# Side-chain chemistry at a nanobody interface with a DUF2513 protein

A surface that mixes exposed carboxylates with nonpolar side chains poses a chemical problem: a binder must cover the nonpolar groups while compensating any charges it strips of water. The site considered here, on a DUF2513 domain-containing protein from Gammaproteobacteria, spreads such a mixture across helices, strands and loops. The binder is a nanobody (VHH).

Target sequence: MYDIHIEEFYRDCAVVLLQLYQSFPVKSSVFVEDVAGPDNPDEFGLHSPRFQACFGAMLWLESEGYMSFESTLRQEAIEQATLSALGLRLLNHLSDELAEEDNKLPNVEILRIALKNGTSTHLARLMIHLFSEYKNK

Starting nanobody: EVQLVESGGGVVQPGGSLRLSCAASGFTIGDSGISWVRQAPGKGPEWVSRIGAKSDTKYYADSVKGRFTISRDNSKNTLYLQMNSLRPEDTALYYCARWDQDRGILASSSQGTLVTVSS

Modelled complex:
């Protein structure tokens, strides 16, 4: 079991990758509200730590080479985003190791199932495995 | 199951106005953020405007700021885009889009509503 903010990070990464997969190869905007839920900024325009962490996960995904985007809408969205070759490979690869049946599934489908039916710890373990298997370095 | 149906497009002269509607079914329009997107002939999609969930926070692309106004009517489960001071470069297919968090899919209409601005 991981710390809550770490399990949230992996969930946010999974949701962002799934949104970009559905749009691929068309560039799209990804709003933090659609991943972390609604949040009203305070009187200084600052969002909650949860919301900011989700935006940080989007920046991390680009920094690690899983996707790219052209700009941000303040700290509320990434714009003109799409999966990189690495991100697409991570999601499309068939993995026996993660499948619970004889039939191989692409990792994107395994993630959809885990997001809908699994625990946050299970989803975090899947994302840790996938990022380890599909990395630039 | 989730459906978005756009209407209100047409042909107008430069400087004219149109009001687009996006009628939602299968979800409550105030429970999630919802966006207007447009696609001009031969170009990729361009995000236009968004209204946030639960709050009335409104966002606009720089190209439309000050000319377009997004709004919603929760009693009619409908999103609107009031377009004023229309320009030829606003010519596009307009559609609304929403991320369905519970299903993990992007809900958007494949049809949209066509806006043509020409003299």
């Amino acid at each position: 079991m991981y710390d809550i903010h770490i399990e949230e990070f992996y969930r946010d990464c999974a949701v962002v990758l799934l949104q970009l997969y559905q749009s691929f190869p068309v560039k799209s905007s990804v709003f933090v509200e659609d991943v972390a839920g609604p949040d009203n900024p305070d009187e200084f325009g600052l969002h909650s730590p949860r919301f900011q962490a989700c935006f940080g996960a989007m920046l991390w995904l680009e920094s690690e080479g899983y996707m790219s985007f052209e700009s941000t809408l303040r700290q509320e969205a990434i714009e003109q985003a799409t999966l990189s070759a690495l991100g697409l490979r991570l999601l499309n690869h068939l993995s026996d190791e993660l499948a619970e049946e004889d039939n191989k599934l692409p990792n994107v489908e395994i993630l959809r199932i885990a997001l809908k039916n699994g625990t946050s710890t299970h989803l975090a373990r899947l994302m840790i495995h996938l990022f380890s298997e599909y990395k630039n370095k | 199951e989730v459906q978005l149906v756009e209407s209100g497009g047409g042909v107008v002269q430069p400087g004219g106005s149109l009001r687009l509607s996006c009628a939602a079914s299968g979800f409550t329009i105030g429970d999630s953020g919802i966006s207007w997107v447009r696609q001009a002939p031969g170009k990729g999609p361009e995000w236009v405007s968004r209204i946030g969930a639960k709050s009335d926070t409104k966002y606009y692309a720089d190209s439309v700021k000050g000319r377009f106004t997004i709004s919603r009517d929760n009693s009619k489960n409908t999103l609107y885009l009031q377009m004023n001071s229309l320009r030829p470069e606003d010519t596009a297919l307009y559609y609304c889009a929403r991320w369905d968090q519970d299903r993990g899919i992007l809900a958007s209409s494949s049809q949209g509503t066509l806006v043509t601005v020409s003299s």

All structures are models, and every effect on binding comes from a calculated assessment of the interface rather than from measurement. Numbering is sequential along each chain and follows no antibody scheme.

Initially, binder Trp47 rests on target Phe31 and Leu73, the binder's second complementarity-determining region (CDR2) lies against target Glu33 and Pro38, and CDR3 meets target Gln19, Gln22 and Asp34. Each candidate is made from, and compared with, the best design so far, called the working design.

## 1. p.Tyr59Lys + p.Gln101Ser

Together, p.Tyr59Lys + p.Gln101Ser are predicted to impair binding severely. Binder Tyr59, just after CDR2, lies against target Leu73 and hydrogen-bonds to Glu76, while binder Gln101 in CDR3 bonds to the backbone of target Asp34. The candidate cannot be placed reliably on the target, and the effects of its changes cannot be separated. Neither is kept.

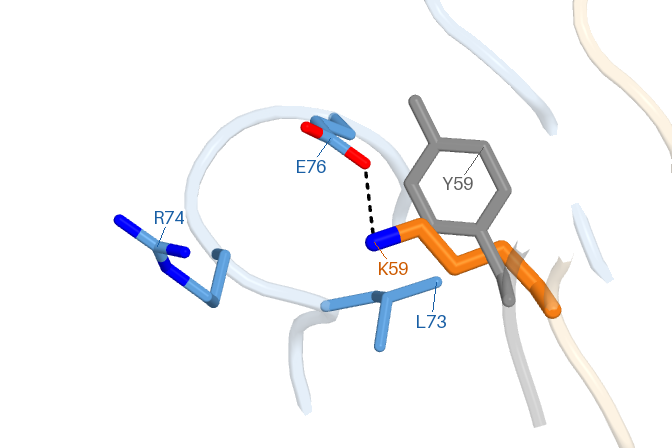
The p.Tyr59Lys change, with the old side chain gray, the new one orange, and target Leu73, Arg74 and Glu76 blue. Here and below, any dashes link polar atoms that lie close in one sampled model; the text counts only contacts that most of the models share.

## 2. p.Gly52Phe + p.Leu106Tyr

The pair p.Gly52Phe + p.Leu106Tyr is predicted to improve binding. In CDR2, Gly52 only grazes target Glu33, whereas phenylalanine lies against Phe31, Glu33 and Glu76. In CDR3, Tyr106 keeps leucine's backbone hydrogen bond to target Gln22 but moves its packing from Gln22 to Gln19. Binder Arg50 also gains packing on target Glu33, and binder Ser55 a backbone hydrogen bond to target Asn40. Added aromatic coverage may explain the gain, although neither change is isolated. Both enter the working design.

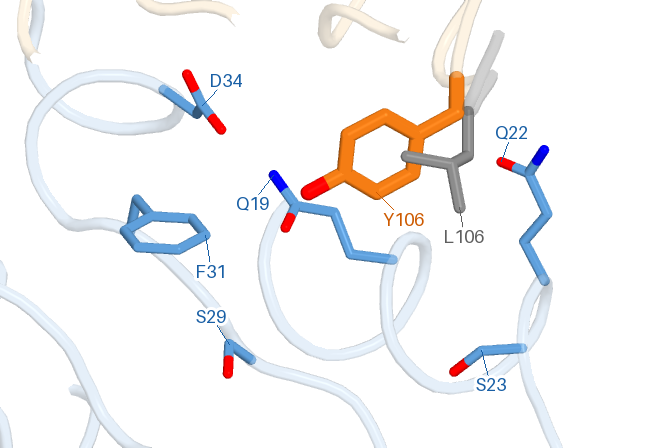
The p.Leu106Tyr change among target residues including Gln19, Gln22 and Asp34.

## 3. p.Arg50Trp

The change p.Arg50Trp is predicted to be highly damaging. Arg50, at the base of CDR2, packs against target Phe31 and Glu33 and forms salt bridges with the helical Glu33 and Asp34. Tryptophan offers these acids bulk without a countercharge, and no dependable binding pose emerges.

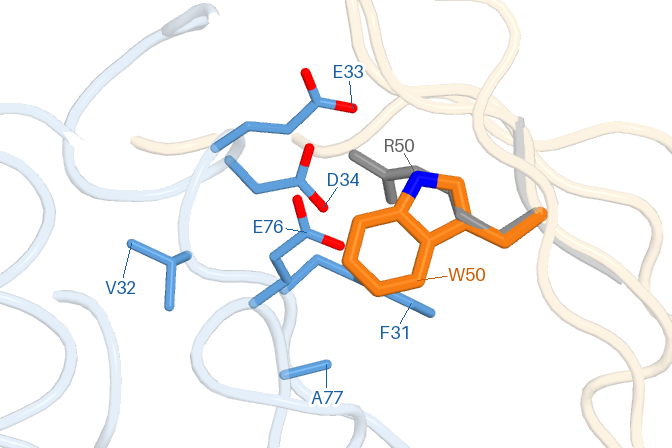
The p.Arg50Trp variant laid onto the earlier pose, near target Phe31, Glu33 and Asp34.

## 4. p.Tyr59Gln

With p.Tyr59Gln, binding is predicted to be greatly impaired. The binder's tyrosine covers the target strand residues Leu73 and Glu76 and hydrogen-bonds to the latter; with glutamine, the complex becomes uncertain. Because glutamine can also form hydrogen bonds, the ring's surface and reach probably matter.

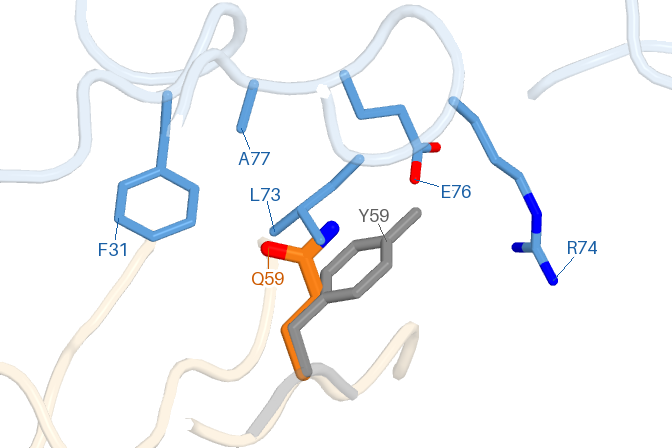
The p.Tyr59Gln variant superimposed on the earlier pose, beside target Leu73, Arg74 and Glu76.

## 5. p.Gly104Leu

In CDR3, p.Gly104Leu is predicted to improve binding markedly. Glycine scarcely reaches target Gln22. Leucine makes a backbone hydrogen bond to that residue and settles against the target's helical Leu18, Leu115 and Lys116. These leucines and the lysine's hydrocarbon stem suit a nonpolar partner, so hydrophobic burial is a likely cause. Leu104 is carried forward.

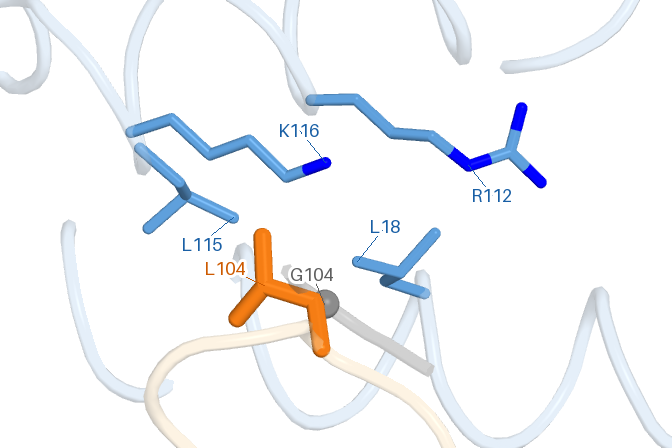
The p.Gly104Leu change with target Leu18, Arg112, Leu115 and Lys116.

## 6. p.Arg50Gly

Removing a side chain through p.Arg50Gly is predicted to be severely damaging. Glycine has nothing to replace arginine's packing on target Phe31 or its salt bridges to Glu33 and Asp34, and the model finds no convincing placement for the binder.

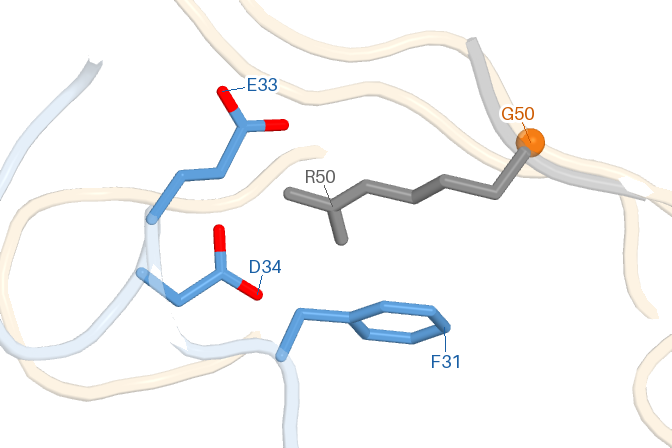
The p.Arg50Gly variant overlaid on the earlier pose, with target Phe31, Glu33 and Asp34.

## 7. p.Gln101Phe

The CDR3 change p.Gln101Phe is predicted to be advantageous. In the working design, Gln101 now only skims target Arg11, Val15 and Asp34. Phenylalanine packs against target Asp34 and Val35, plausibly because a broad nonpolar ring covers this helical surface better than a flexible amide. Binder Tyr106 gains packing on target Asp34, while binder Lys54 loses its packing on target Asp39. Phe101 joins the working design.

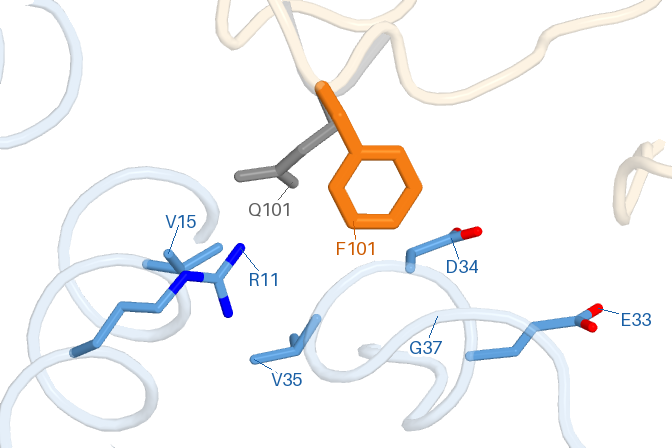
The p.Gln101Phe change near target Arg11, Val15, Asp34 and Val35.

## 8. p.Trp99Val

The candidate bearing p.Trp99Val is predicted to have strongly impaired binding. Trp99 in CDR3 spans target Gln19 and Asp34 and hydrogen-bonds to the Asp34 backbone; valine retains only the Asp34 packing. Binder Leu104 loses target Leu18 and its bond to Gln22, and binder Tyr59 stops packing on target Glu76. New contacts from binder Lys54, Leu104 and Ile105 do not compensate, suggesting that the indole also helps seat the loop.

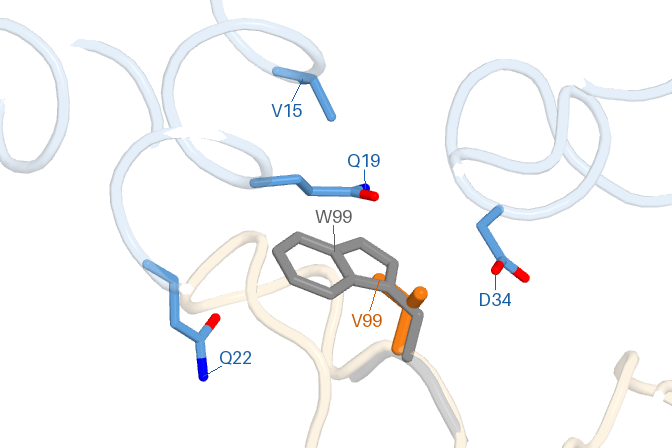
The p.Trp99Val change with target Val15, Gln19, Gln22 and Asp34.

## 9. p.Ile105Gln

The change p.Ile105Gln is predicted to be tolerated, leaving binding about the same. Either side chain at this CDR3 position merely brushes target Gln22, which may be why polarity matters little. The working design keeps Ile105.

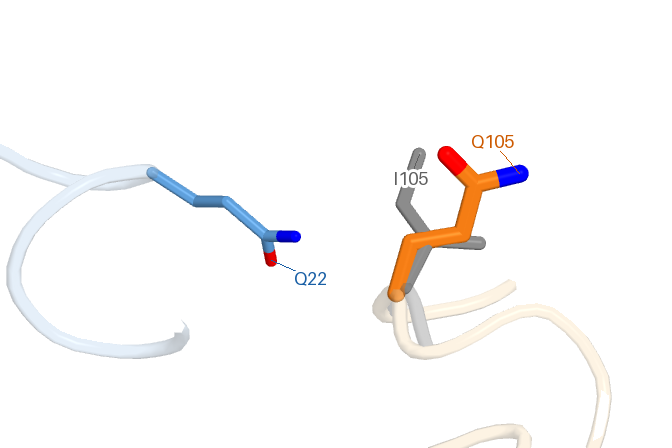
The p.Ile105Gln change beside target Gln22.

## 10. p.Ser35Phe

Near the end of CDR1, p.Ser35Phe is predicted to be very damaging. Serine makes marginal contact with target Phe31, and phenylalanine finds no consistent target partner. Binder Phe101 loses target Val35, and binder Leu104 loses target Leu18 and Lys116. The ring may crowd the binder's own CDR3.

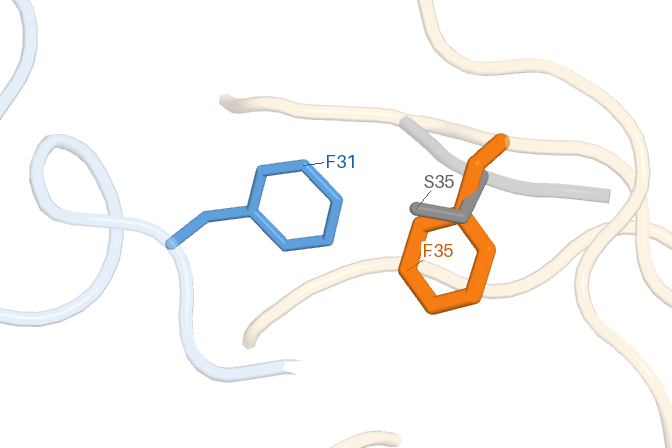
The p.Ser35Phe change beside target Phe31.

## 11. p.Arg50Phe

Introducing p.Arg50Phe is predicted to impair binding sharply. A phenyl ring could in principle replace arginine against target Phe31, but it cannot form the salt bridges to Glu33 and Asp34. The binder's position is left unresolved.

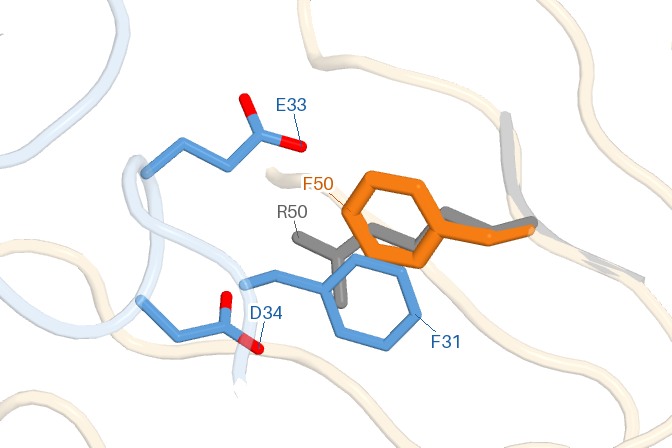
The p.Arg50Phe variant placed on the earlier pose, with target Phe31, Glu33 and Asp34.

## 12. p.Ser55Asn + p.Asp102Gly

The combination p.Ser55Asn + p.Asp102Gly is predicted to be strongly damaging. In CDR2, position 55 trades packing on target Pro41 for a hydrogen bond to the Asp39 backbone. In CDR3, position 102 hardly meets target Lys116 before or after. Binder Trp99 and Tyr106 lose their hydrogen bonds to target Asp34, and binder Leu104 loses target Leu18. Glycine might loosen CDR3, but either change could be responsible.

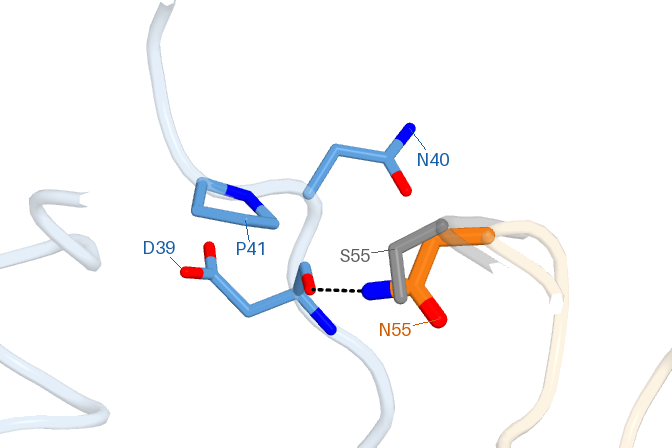
The p.Ser55Asn change with target Asp39, Asn40 and Pro41.

## 13. p.Trp99Thr

Binding is predicted to be heavily impaired by p.Trp99Thr. Threonine touches and hydrogen-bonds to target Asp34 but lacks tryptophan's contact with Gln19. Although binder Ile105 gains packing on target Gln22, binder Phe101 loses target Val35, and binder Leu104 loses target Lys116 and its bond to Gln22. As with valine, a small branched side chain seems unable to support the loop.

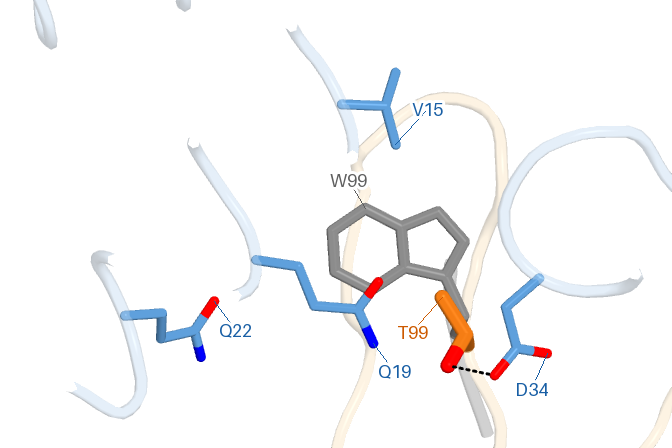
The p.Trp99Thr change with target Val15, Gln19, Gln22 and Asp34.

## 14. p.Arg50Lys

The change p.Arg50Lys is predicted to be highly damaging. Lysine preserves both the packing on target Phe31 and Glu33 and the salt bridges to Glu33 and Asp34, so local contacts do not explain the result. Farther away, binder Phe101 loses target Val35, and binder Leu104 loses target Leu115 and its bond to Gln22. Arginine's planar guanidinium may fix a geometry that charge alone cannot.

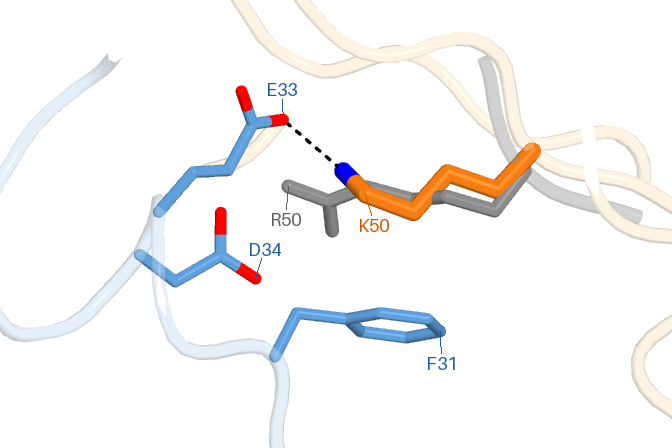
The p.Arg50Lys change with target Phe31, Glu33 and Asp34.

## 15. p.Arg50Asn

At the same position, p.Arg50Asn is predicted to impair binding greatly. Of arginine's contacts, asparagine keeps only target Phe31, and the binder shifts on the target. A short, neutral amide presumably cannot hold it against target Glu33 and Asp34.

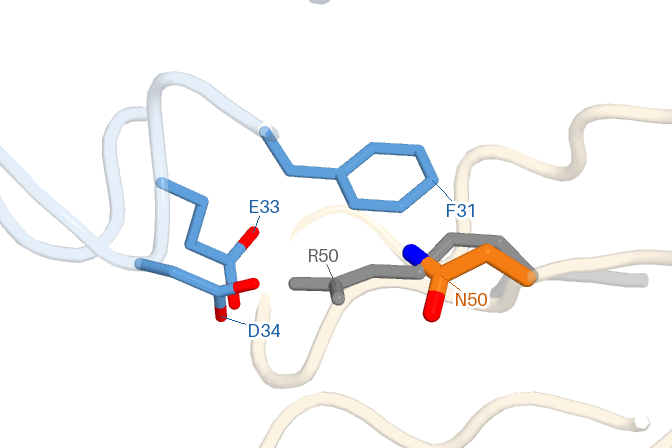
The p.Arg50Asn change with target Phe31, Glu33 and Asp34.

## 16. p.Ala53Lys + p.Thr57Asn

In CDR2, p.Ala53Lys + p.Thr57Asn is predicted to be damaging. Lys53 repeats alanine's backbone hydrogen bond to target Glu33 and its packing on Pro38. Asn57 bonds to target Glu76, where threonine only grazes Arg74 and Glu76, and binder Tyr59 gains target Phe31. However, binder Arg50, Phe52 and Ser55 lose packing on target Glu33, Glu76 and Pro41, respectively. These losses appear to outweigh the gains, though neither change can be singled out. Neither is kept.

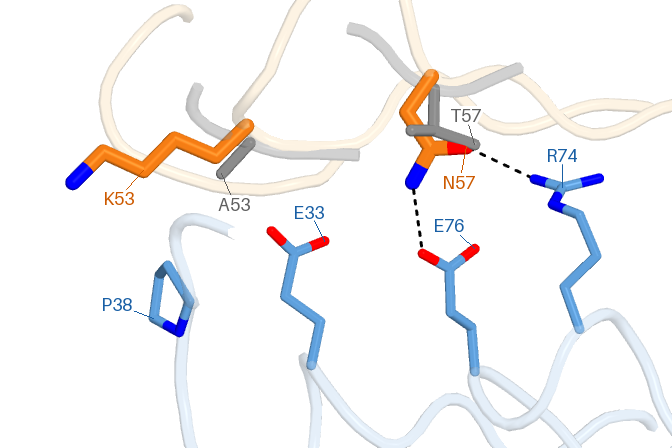
The p.Ala53Lys + p.Thr57Asn changes with target Glu33, Pro38, Arg74 and Glu76.

## Final design and the target's preferences

The best design carries p.Gly52Phe + p.Gln101Phe + p.Gly104Leu + p.Leu106Tyr. It is predicted to bind far better than the starting nanobody, and its interface is modelled with confidence.

Final sequence: EVQLVESGGGVVQPGGSLRLSCAASGFTIGDSGISWVRQAPGKGPEWVSRIFAKSDTKYYADSVKGRFTISRDNSKNTLYLQMNSLRPEDTALYYCARWDFDRLIYASSSQGTLVTVSS

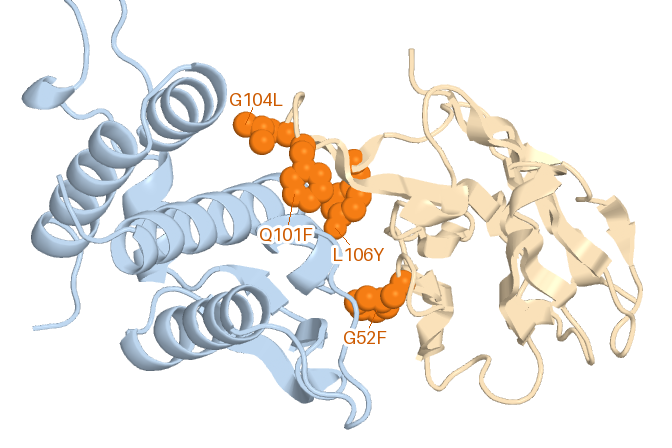
The whole final complex, with the target pale blue, the binder pale orange, and side chains that differ from the start as orange spheres.

The predictions favor arginine at binder position 50, paired with target Glu33 and Asp34; no tested replacement, even lysine, substitutes for it. Around it, the aromatic binder residues Trp47, Phe52 and Tyr59 cover target Phe31, Leu73 and Glu76, with the tyrosine also hydrogen-bonding to target Arg74 and Glu76.

In CDR3, they favor tryptophan at 99 against target Gln19 and Asp34, phenylalanine at 101 against target Asp34 and Val35, and leucine at 104 against target Leu18, Leu115 and Lys116. Binder Tyr106 adds a hydrogen bond to target Asp34, although its predicted benefit is seen only jointly with binder Phe52. Binder position 105 accepts either isoleucine or glutamine.

The models disfavor a bulky ring at binder position 35, small side chains at 99, loss of the ring at 59, and new CDR2 hydrogen bonds that come at the expense of existing packing.